# Substitutions in a minibinder against a Rhodobacterales response regulatory domain

The target is a response regulatory domain-containing protein from Rhodobacterales, or possibly one domain of it: MPVLIVESNPELGELWKRHLERLGMTVFRVETDTAAIHTLRERQVRIIVLNVVLKDGGAFAVADYANYRYPKMKVIFVSSSSFFTDGSIFTLAGNACAYLPSSTPPDDLAAMVEYHAARD

The starting design is an 84-residue minibinder: SPQKEIFDAMTPEQKAEGKQLVLKAIKEGSPESLRKQIRELGESLISNGLTAGGVDLDPDDPPSMADVANIFVMLVVEVEKELQ

Structure prediction before any mutation:
């Protein structure tokens, strides 16, 4: 199952990548919206783990591109911000299937990826 | 990133106005209020964009909802830093 991680913090992104790969997933990891969109054009991706706060600020550009070009692709949003915990801002992205804190344990993240990637 | 260029070009006054919209969305705490404040941010950016920071916004090709949502998130991050 191919997963794209979009996370500007390289330590967190690598932690998630290593954990998901140990569970048998194919994982691409990028740090910016531009690199994410490039990866979506070049690779098959089933689900995106997307930090809402990226260093270039383009998280909703990634979600919007994925929704337009690949309507069945799903997005799990992650955030460290307390202002996003009710999930209302993620209703702006029709392909958002979940929102999680950035502190979510990697095992819980993996379970969410498996659950949502298996559903239409 | 067009959203980052716009955000970096906003004046302190434009950012302060945007932060008031963020605070209103937080205070009201509803999806309807959130969407309203994001729409108002987009309208404000078009209205003031020709005067700030050398970034010209084309009124005939306005920023998308996704672009405005991205800028709104950047403002939320600044509000959070200021409250800490």
């Amino acid at each position: 199952m191919p997963v794209l991680i979009v996370e500007s913090n390289p330590e967190l992104g690598e932690l998630w990548k290593r954990h998901l790969e140990r569970l048998g997933m194919t994982v691409f990891r990028v740090e910016t919206d531009t690199a994410a969109i490039h990866t979506l054009r070049e690779r098959q991706v089933r689900i995106i783990v997307l930090n809402v706060v990226l260093k270039d600020g383009g998280a909703f550009a990634v979600a919007d591109y994925a929704n337009y070009r690949y309507p069945k692709m799903k997005v799990i949003f992650v955030s460290s911000s307390s202002f996003f915990t009710d999930g209302s801002i993620f209703t702006l992205a029709g392909n958002a299937c979940a929102y999680l804190p950035s502190s979510t344990p990697p095992d819980d993240l993996a379970a969410m990826v498996e659950y949502h990637a298996a559903r239409d | 990133s067009p959203q980052k260029e716009i955000f970096d070009a906003m004046t302190p006054e434009q950012k302060a106005e945007g932060k008031q919209l963020v605070l209103k969305a937080i205070k009201e705490g509803s999806p309807e209020s959130l969407r309203k404040q994001i729409r108002e941010l987009g309208e404000s950016l078009i209205s003031n964009g020709l005067t700030a920071g050398g970034v010209d916004l084309d009124p005939d090709d306005p920023p998308s909802m996704a672009d405005v949502a991205n800028i709104f998130v950047m403002l939320v991050v600044e509000v959070e830093k200021e409250l800490q």

The site joins two main stretches of the target. One runs from Val52 and Val53 through the Asp56–Gly57–Gly58 loop into a helix carrying Ala59, Phe60, Ala61 and Asp64. The other runs from Ser81 to Leu92 and offers the hydrophobic side chains of Phe83, Phe84, Ile89 and Leu92. The binder lays helix 4 across both, helices 2 and 3 meet the second stretch, and its N-terminal end reaches target Asp33 and Asp56.

All the structures and outcomes here are computed predictions, untested at the bench. Each variant makes one substitution in the working design, the best so far, and is compared with it.

1. Binder Gln3 to Arg ranks lower than the starting design. In helix 1, the glutamine hydrogen-bonds to target Asp33 and the backbone of Asp56 while resting on Gly57. Arginine forms a salt bridge with Asp33 but gives up the loop contacts. The charge pair probably does not repay that loss, and Gln3 stays.

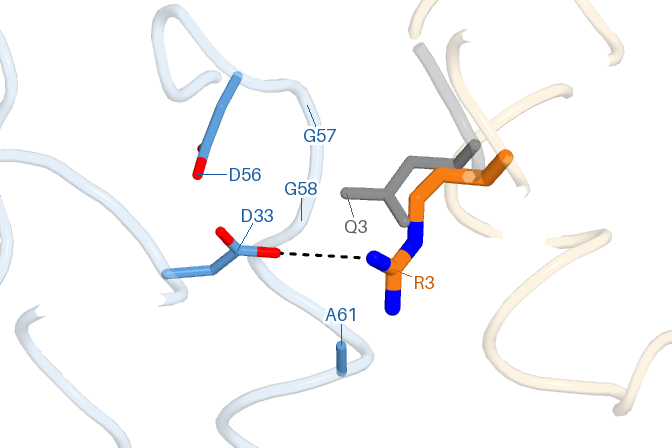
Binder Gln3 (gray) to Arg (orange), with target Asp33, Asp56 and Gly57 in blue. Here and below, any dashes link polar atoms that lie close in one sampled model; the text counts only contacts that most of the models share.

2. With Asn70 changed to Ile, the design is far less likely to bind, by the model. This helix 4 asparagine lies against target Gly57, Gly58 and Phe60 and hydrogen-bonds to the backbone of Ala59 and Phe60. The variant cannot be placed reliably on the target, so there are no new contacts to read. An isoleucine side chain cannot make those hydrogen bonds, which is the likely problem.

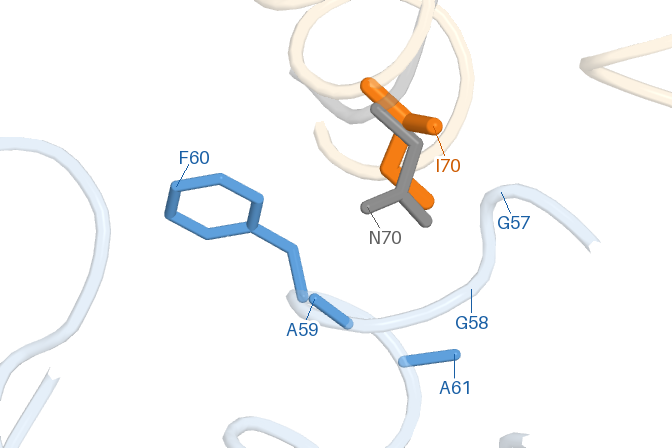
Binder Asn70 to Ile, beside target Gly57 through Ala61.

3. Asn70 to Asp outperforms the starting design in silico by a wide margin. Aspartate keeps the hydrogen bonds to the backbone of target Ala59 and Phe60 and also bonds to that of Ala61, although it and binder Met74 both leave target Gly57. The first turn of a helix exposes backbone NH groups and carries a partial positive charge, so a carboxylate plausibly caps this target helix better than a neutral amide. Asp70 enters the working design.

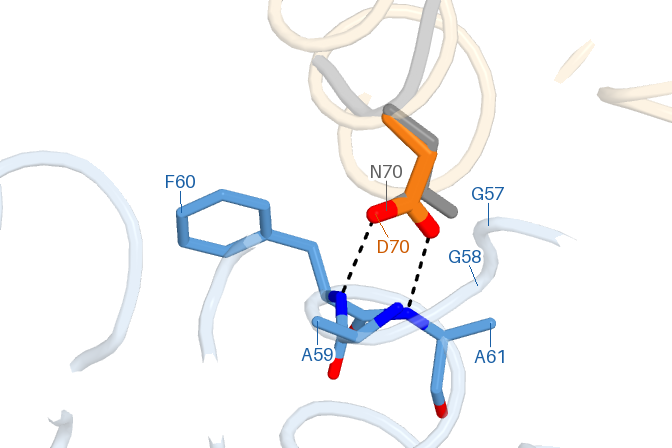
Binder Asn70 to Asp, with target Gly58, Ala59, Phe60 and Ala61.

4. Asp70 to Leu is predicted to destabilize the complex severely. In place of the aspartate's bonds to the target backbone at Ala59 through Ala61, there is no trustworthy arrangement to inspect. Leucine branches much as aspartate does but has no polar side-chain atoms. Together with the isoleucine result, this suggests that the position needs hydrogen-bond acceptors.

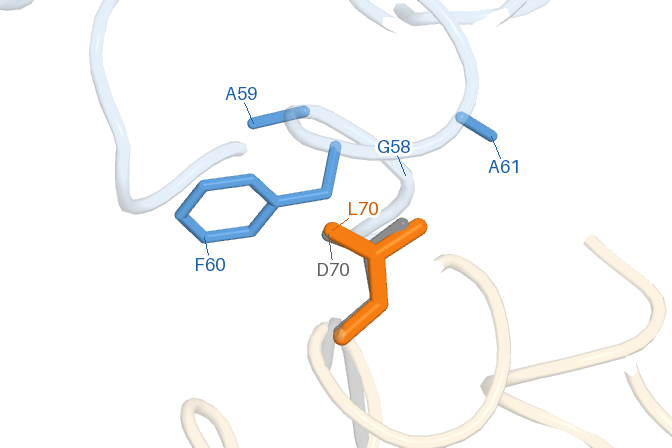
Binder Asp70 to Leu, laid onto the earlier design's pose, with target Gly58 through Ala61.

5. Changing Arg35 to Leu in binder helix 3 leaves the ranking about the same. Arginine lies against target Thr91 and hydrogen-bonds to its backbone, whereas leucine meets neighbouring Leu92, which binder Leu34 now leaves. It looks like an even exchange of polar and hydrophobic contacts, and the working design keeps Arg35.

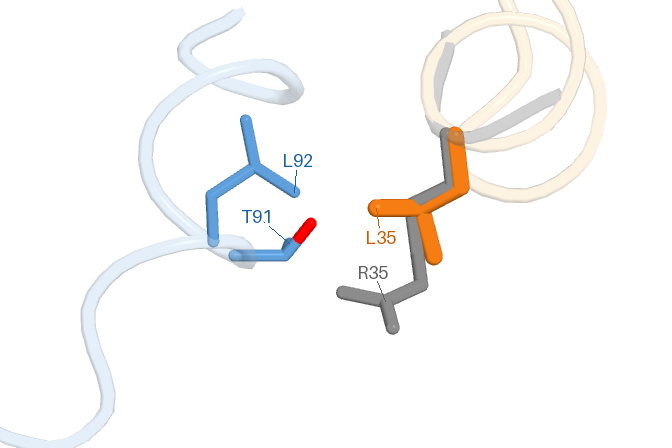
Binder Arg35 to Leu, next to target Thr91 and Leu92.

6. Ala66 to Lys ranks far lower. The alanine, in binder helix 4, sits against target Phe60 and Asp64. Lysine gains a salt bridge to Asp64 but loses the contact with Phe60. A methyl group probably fits this close approach better than a long, charged chain, even one with an opposite charge within reach.

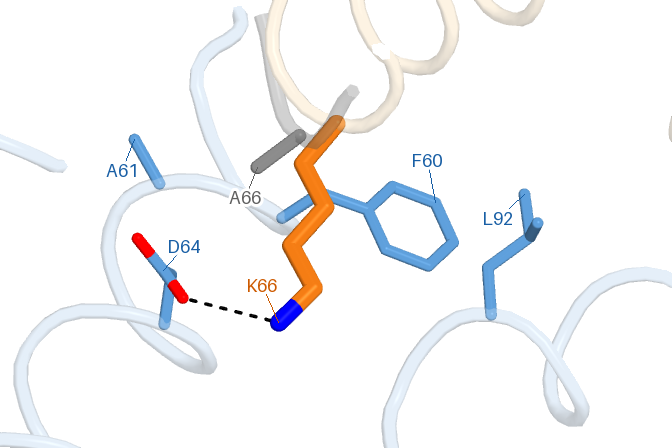
Binder Ala66 to Lys, with target Phe60, Ala61, Asp64 and Leu92.

7. Ala69 to Ile is predicted to stabilize the complex. From this helix 4 position, alanine reaches only target Phe60, while isoleucine touches both Phe60 and Leu92. The larger side chain appears to fill a hydrophobic space between the two stretches of the site. Contacts also shift at the binder's N-terminal end, where Gln3 regains target Asp56 and Gly57. Ile69 is carried forward.

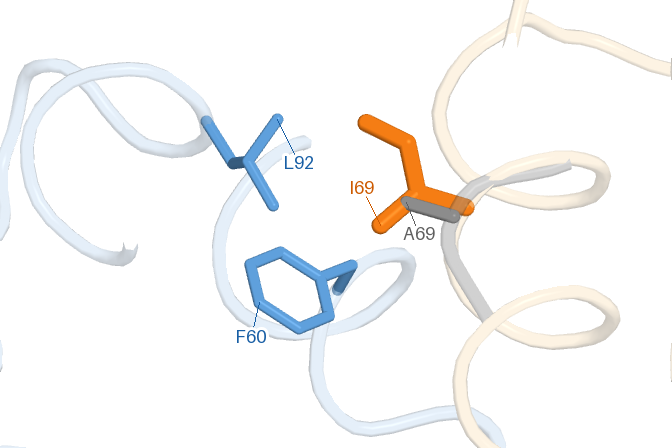
Binder Ala69 to Ile, with target Phe60 and Leu92.

8. Replacing Pro63 with Ala makes the design more likely to bind, by the model. The proline, early in binder helix 4, has no consistent target contact, and alanine only grazes target Asp64, so direct contacts explain little. Helix 3 shifts its grip: binder Leu34 trades target Leu92 for Ile89, binder Arg35 gains contacts with target Thr91 and Leu92, and binder Ile38 leaves Leu92. Alanine may let the binder settle differently on the site. The working design takes Ala63.

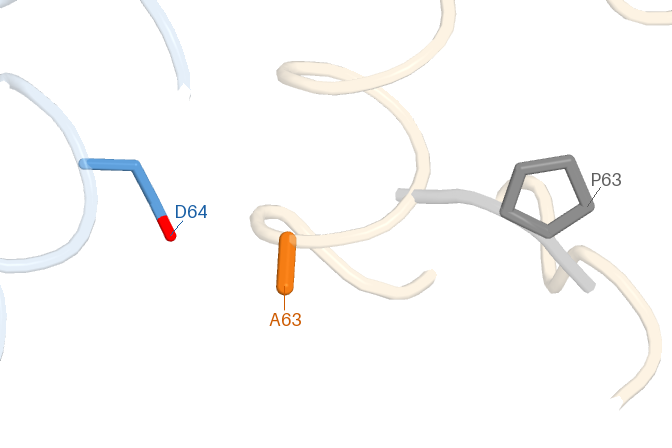
Binder Pro63 to Ala near target Asp64, with the old binder laid onto the new pose.

9. Ala63 to Ile underperforms in silico. The faint contact with target Asp64 disappears, and helix 3 largely reverts, with binder Leu34 and Ile38 back on target Leu92 and binder Arg35 losing a hydrogen bond to target Thr91. A bulkier, beta-branched residue may disturb the seating that alanine allows.

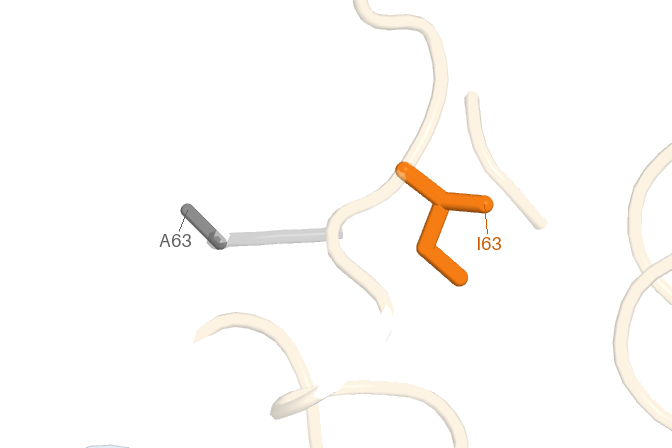
Binder Ala63 to Ile, with the old binder laid onto the new pose and no target residue close enough to draw.

10. Binder Pro59 to Leu ranks level with the working design. Neither residue makes a lasting contact with the target from this loop. Some helix 3 contacts around target Ile89, Thr91 and Leu92 rearrange without apparent effect, a caution against reading too much into such shifts. Pro59 is retained.

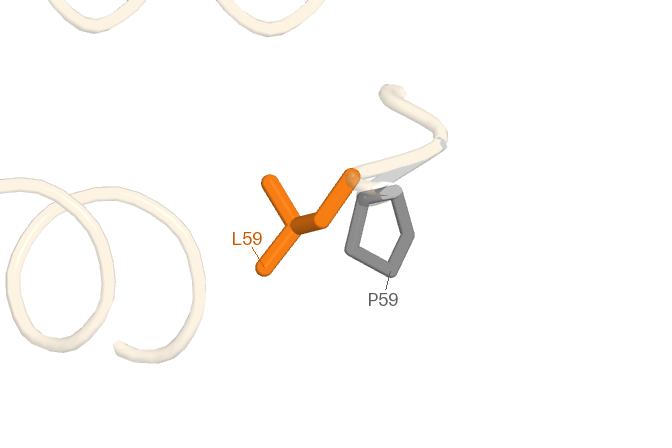
Binder Pro59 to Leu, with no target residue near enough to show.

11. With Ile26 changed to Lys, the design is about as likely to bind, by the model. Both side chains reach from helix 2 to lie against target Phe83, which binder Val22 also touches in the variant. Lysine's methylene groups can presumably stand in for isoleucine against the ring. The substitution is not kept.

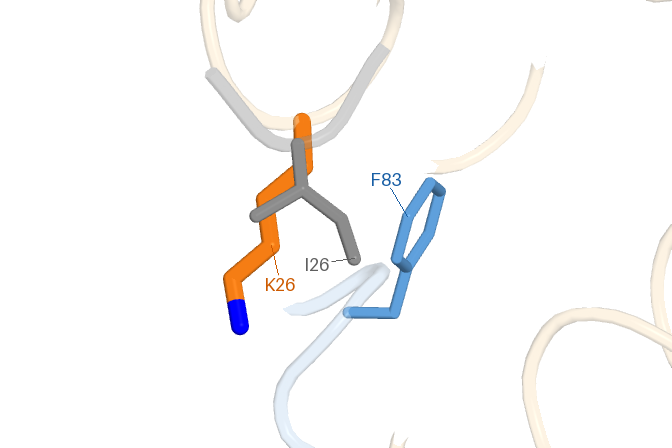
Binder Ile26 to Lys, beside target Phe83.

12. Val73 to Met makes no appreciable difference in silico. In helix 4, valine contacts target Val52, Phe60 and Phe84; methionine keeps Phe60 and exchanges the others for Ile89. Binder Ala25, Ile26 and Leu34 meanwhile pick up target Phe84, which may compensate. Val73 remains.

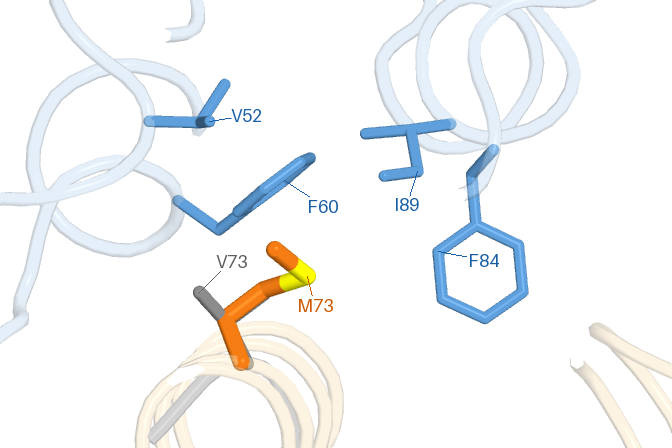
Binder Val73 to Met, among target Val52, Phe60, Phe84 and Ile89.

13. Pro31 to His is predicted neither to stabilize nor to destabilize the complex. The helix 3 proline rests on target Ser88. Histidine spreads over target Asp86, Gly87, Ser88 and Thr91 and hydrogen-bonds to the backbone of Asp86 and Ser88. Binder Leu34, however, moves from target Ser88 and Ile89 to Leu92. That shift, or the cost of stripping water from polar groups, may offset the gains. Pro31 stays.

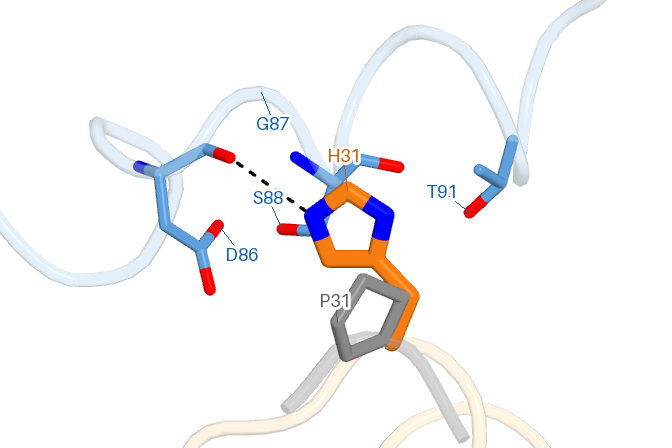
Binder Pro31 to His, with target Asp86, Gly87, Ser88 and Thr91.

14. Ala66 to Trp underperforms badly in silico. Tryptophan retains alanine's contacts with target Phe60 and Asp64, reaches Ala93 and hydrogen-bonds to Asp64. Elsewhere, binder Ser1 and Gln3 lose their hydrogen bonds to target Asp33, and Ser1 also leaves target Thr34 for the Asp56 backbone. Since lysine fares poorly here too, the likely cause is bulk, with a large side chain straining the fit despite its added contacts.

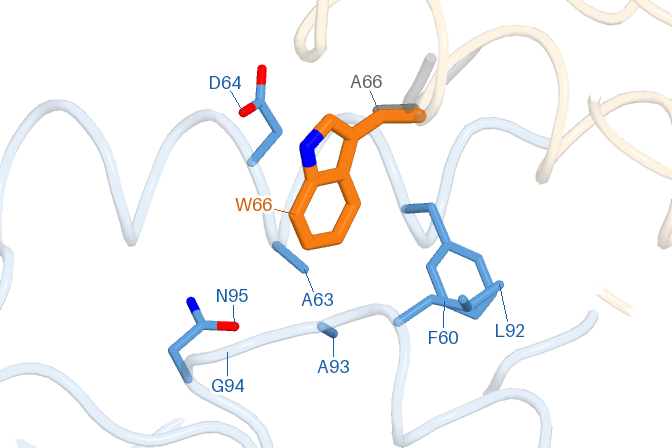
Binder Ala66 to Trp, with target Phe60, Asp64, Leu92 and Ala93.

15. Glu80 to Asp ranks about the same as the working design. Near the end of helix 4, glutamate touches and hydrogen-bonds to target Ser81 and also bonds to the backbone of Ser82 and Phe83. The shorter aspartate keeps only the Ser81 hydrogen bond, suggesting that the backbone bonds contribute little. Glu80 is kept.

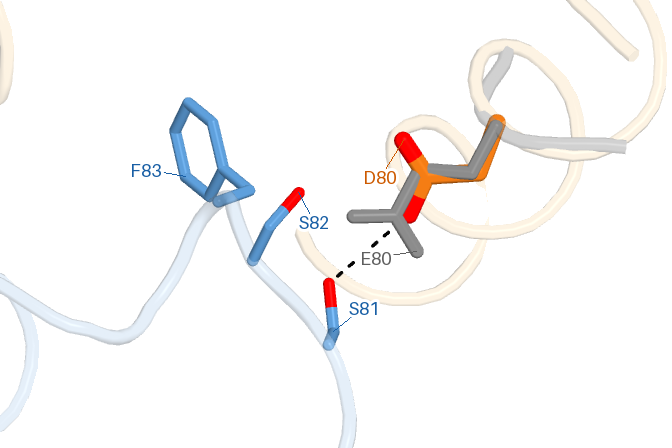
Binder Glu80 to Asp, beside target Ser81, Ser82 and Phe83.

16. Ala63 to Asn makes the design much less likely to bind, by the model. Like alanine, asparagine only brushes target Asp64. Further away, binder Ser1 and Arg35 lose hydrogen bonds to target Thr34 and Thr91, respectively, and binder Met74 leaves target Gly57. The local contacts do not explain so large a drop, though asparagine's weaker preference for helices could contribute.

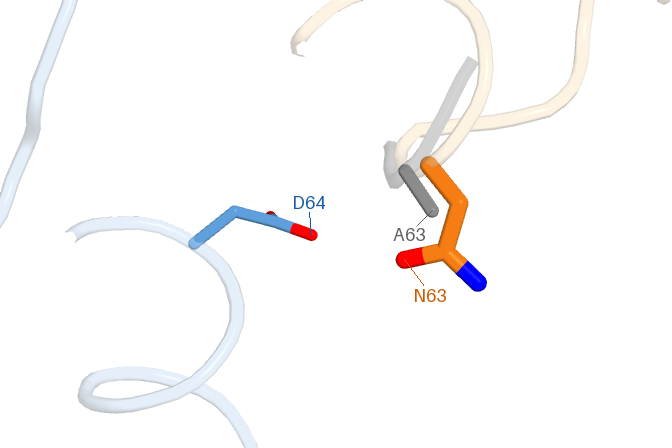
Binder Ala63 to Asn, near target Asp64.

17. Glu80 to Ser performs on a par with the working design in silico. Serine holds none of glutamate's contacts with target Ser81, Ser82 and Phe83. As with aspartate, those interactions seem dispensable, perhaps because water satisfies this target loop about as well. The working design is unchanged.

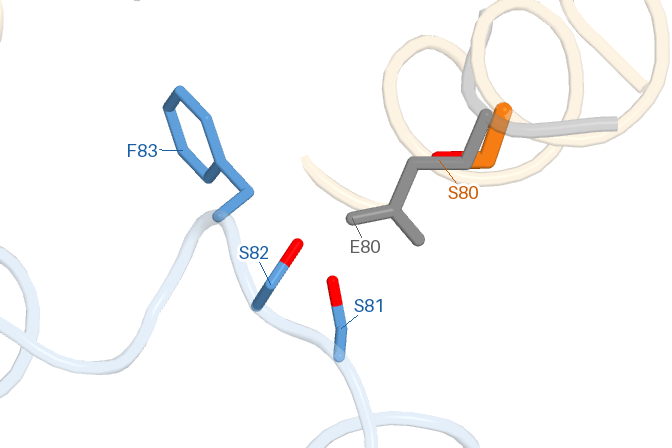
Binder Glu80 to Ser, with target Ser81, Ser82 and Phe83.

18. Ala63 to Phe is predicted to destabilize the complex greatly. Despite its size, the ring makes only the marginal contact with target Asp64 that alanine does. Binder Ser1 moves from target Asp33 and Thr34 to the Asp56 backbone, and binder Leu34 from target Ile89 to Leu92. The effect is probably indirect, through how the binder folds or sits, and Ala63 remains.

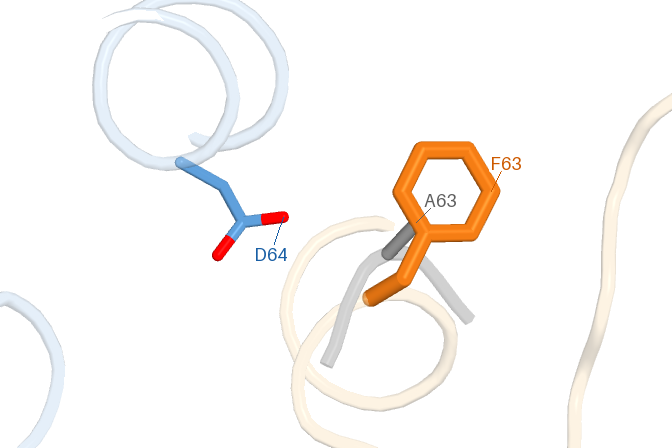
Binder Ala63 to Phe, near target Asp64.

The best design overall is variant 8, which combines Asn70 to Asp, Ala69 to Ile and Pro63 to Ala. It ranks far higher than the starting design, and its interface is predicted with confidence.

Its sequence is: SPQKEIFDAMTPEQKAEGKQLVLKAIKEGSPESLRKQIRELGESLISNGLTAGGVDLDPDDPASMADVIDIFVMLVVEVEKELQ

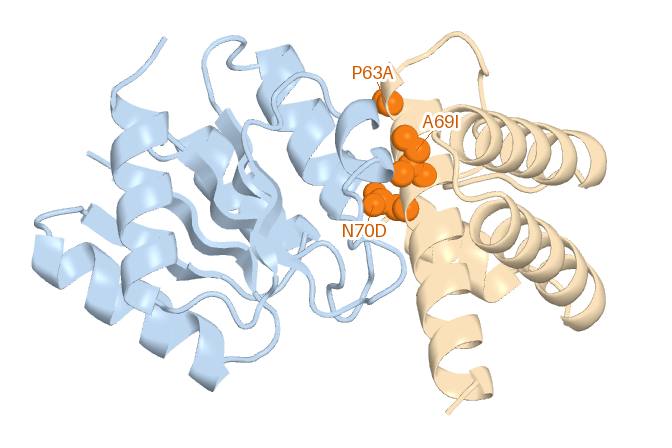
The final complex, with the target pale blue, the binder pale orange and the side chains that differ from the start as orange spheres.

For this target, the predictions favor a binder anchored through helix 4. They prefer aspartate at binder position 70, accepting hydrogen bonds from the backbone of target Ala59, Phe60 and Ala61. Beside it, they favor a larger hydrophobic residue at 69, where isoleucine spans target Phe60 and Leu92, and a small one at 66, where alanine meets target Phe60 and Asp64. At binder position 63, alanine outranks every alternative tried although it hardly reaches the target, and at position 3 glutamine is preferred to arginine.

Binder positions 26, 31, 35, 73 and 80 complete the interface but tolerate the substitutions tried, with 73 tested only as a hydrophobic residue. The things to avoid, by the model, are aliphatic side chains at 70, long or bulky ones at 66, larger residues at 63, and salt bridges to target Asp33 or Asp64 that come at the cost of an existing close fit.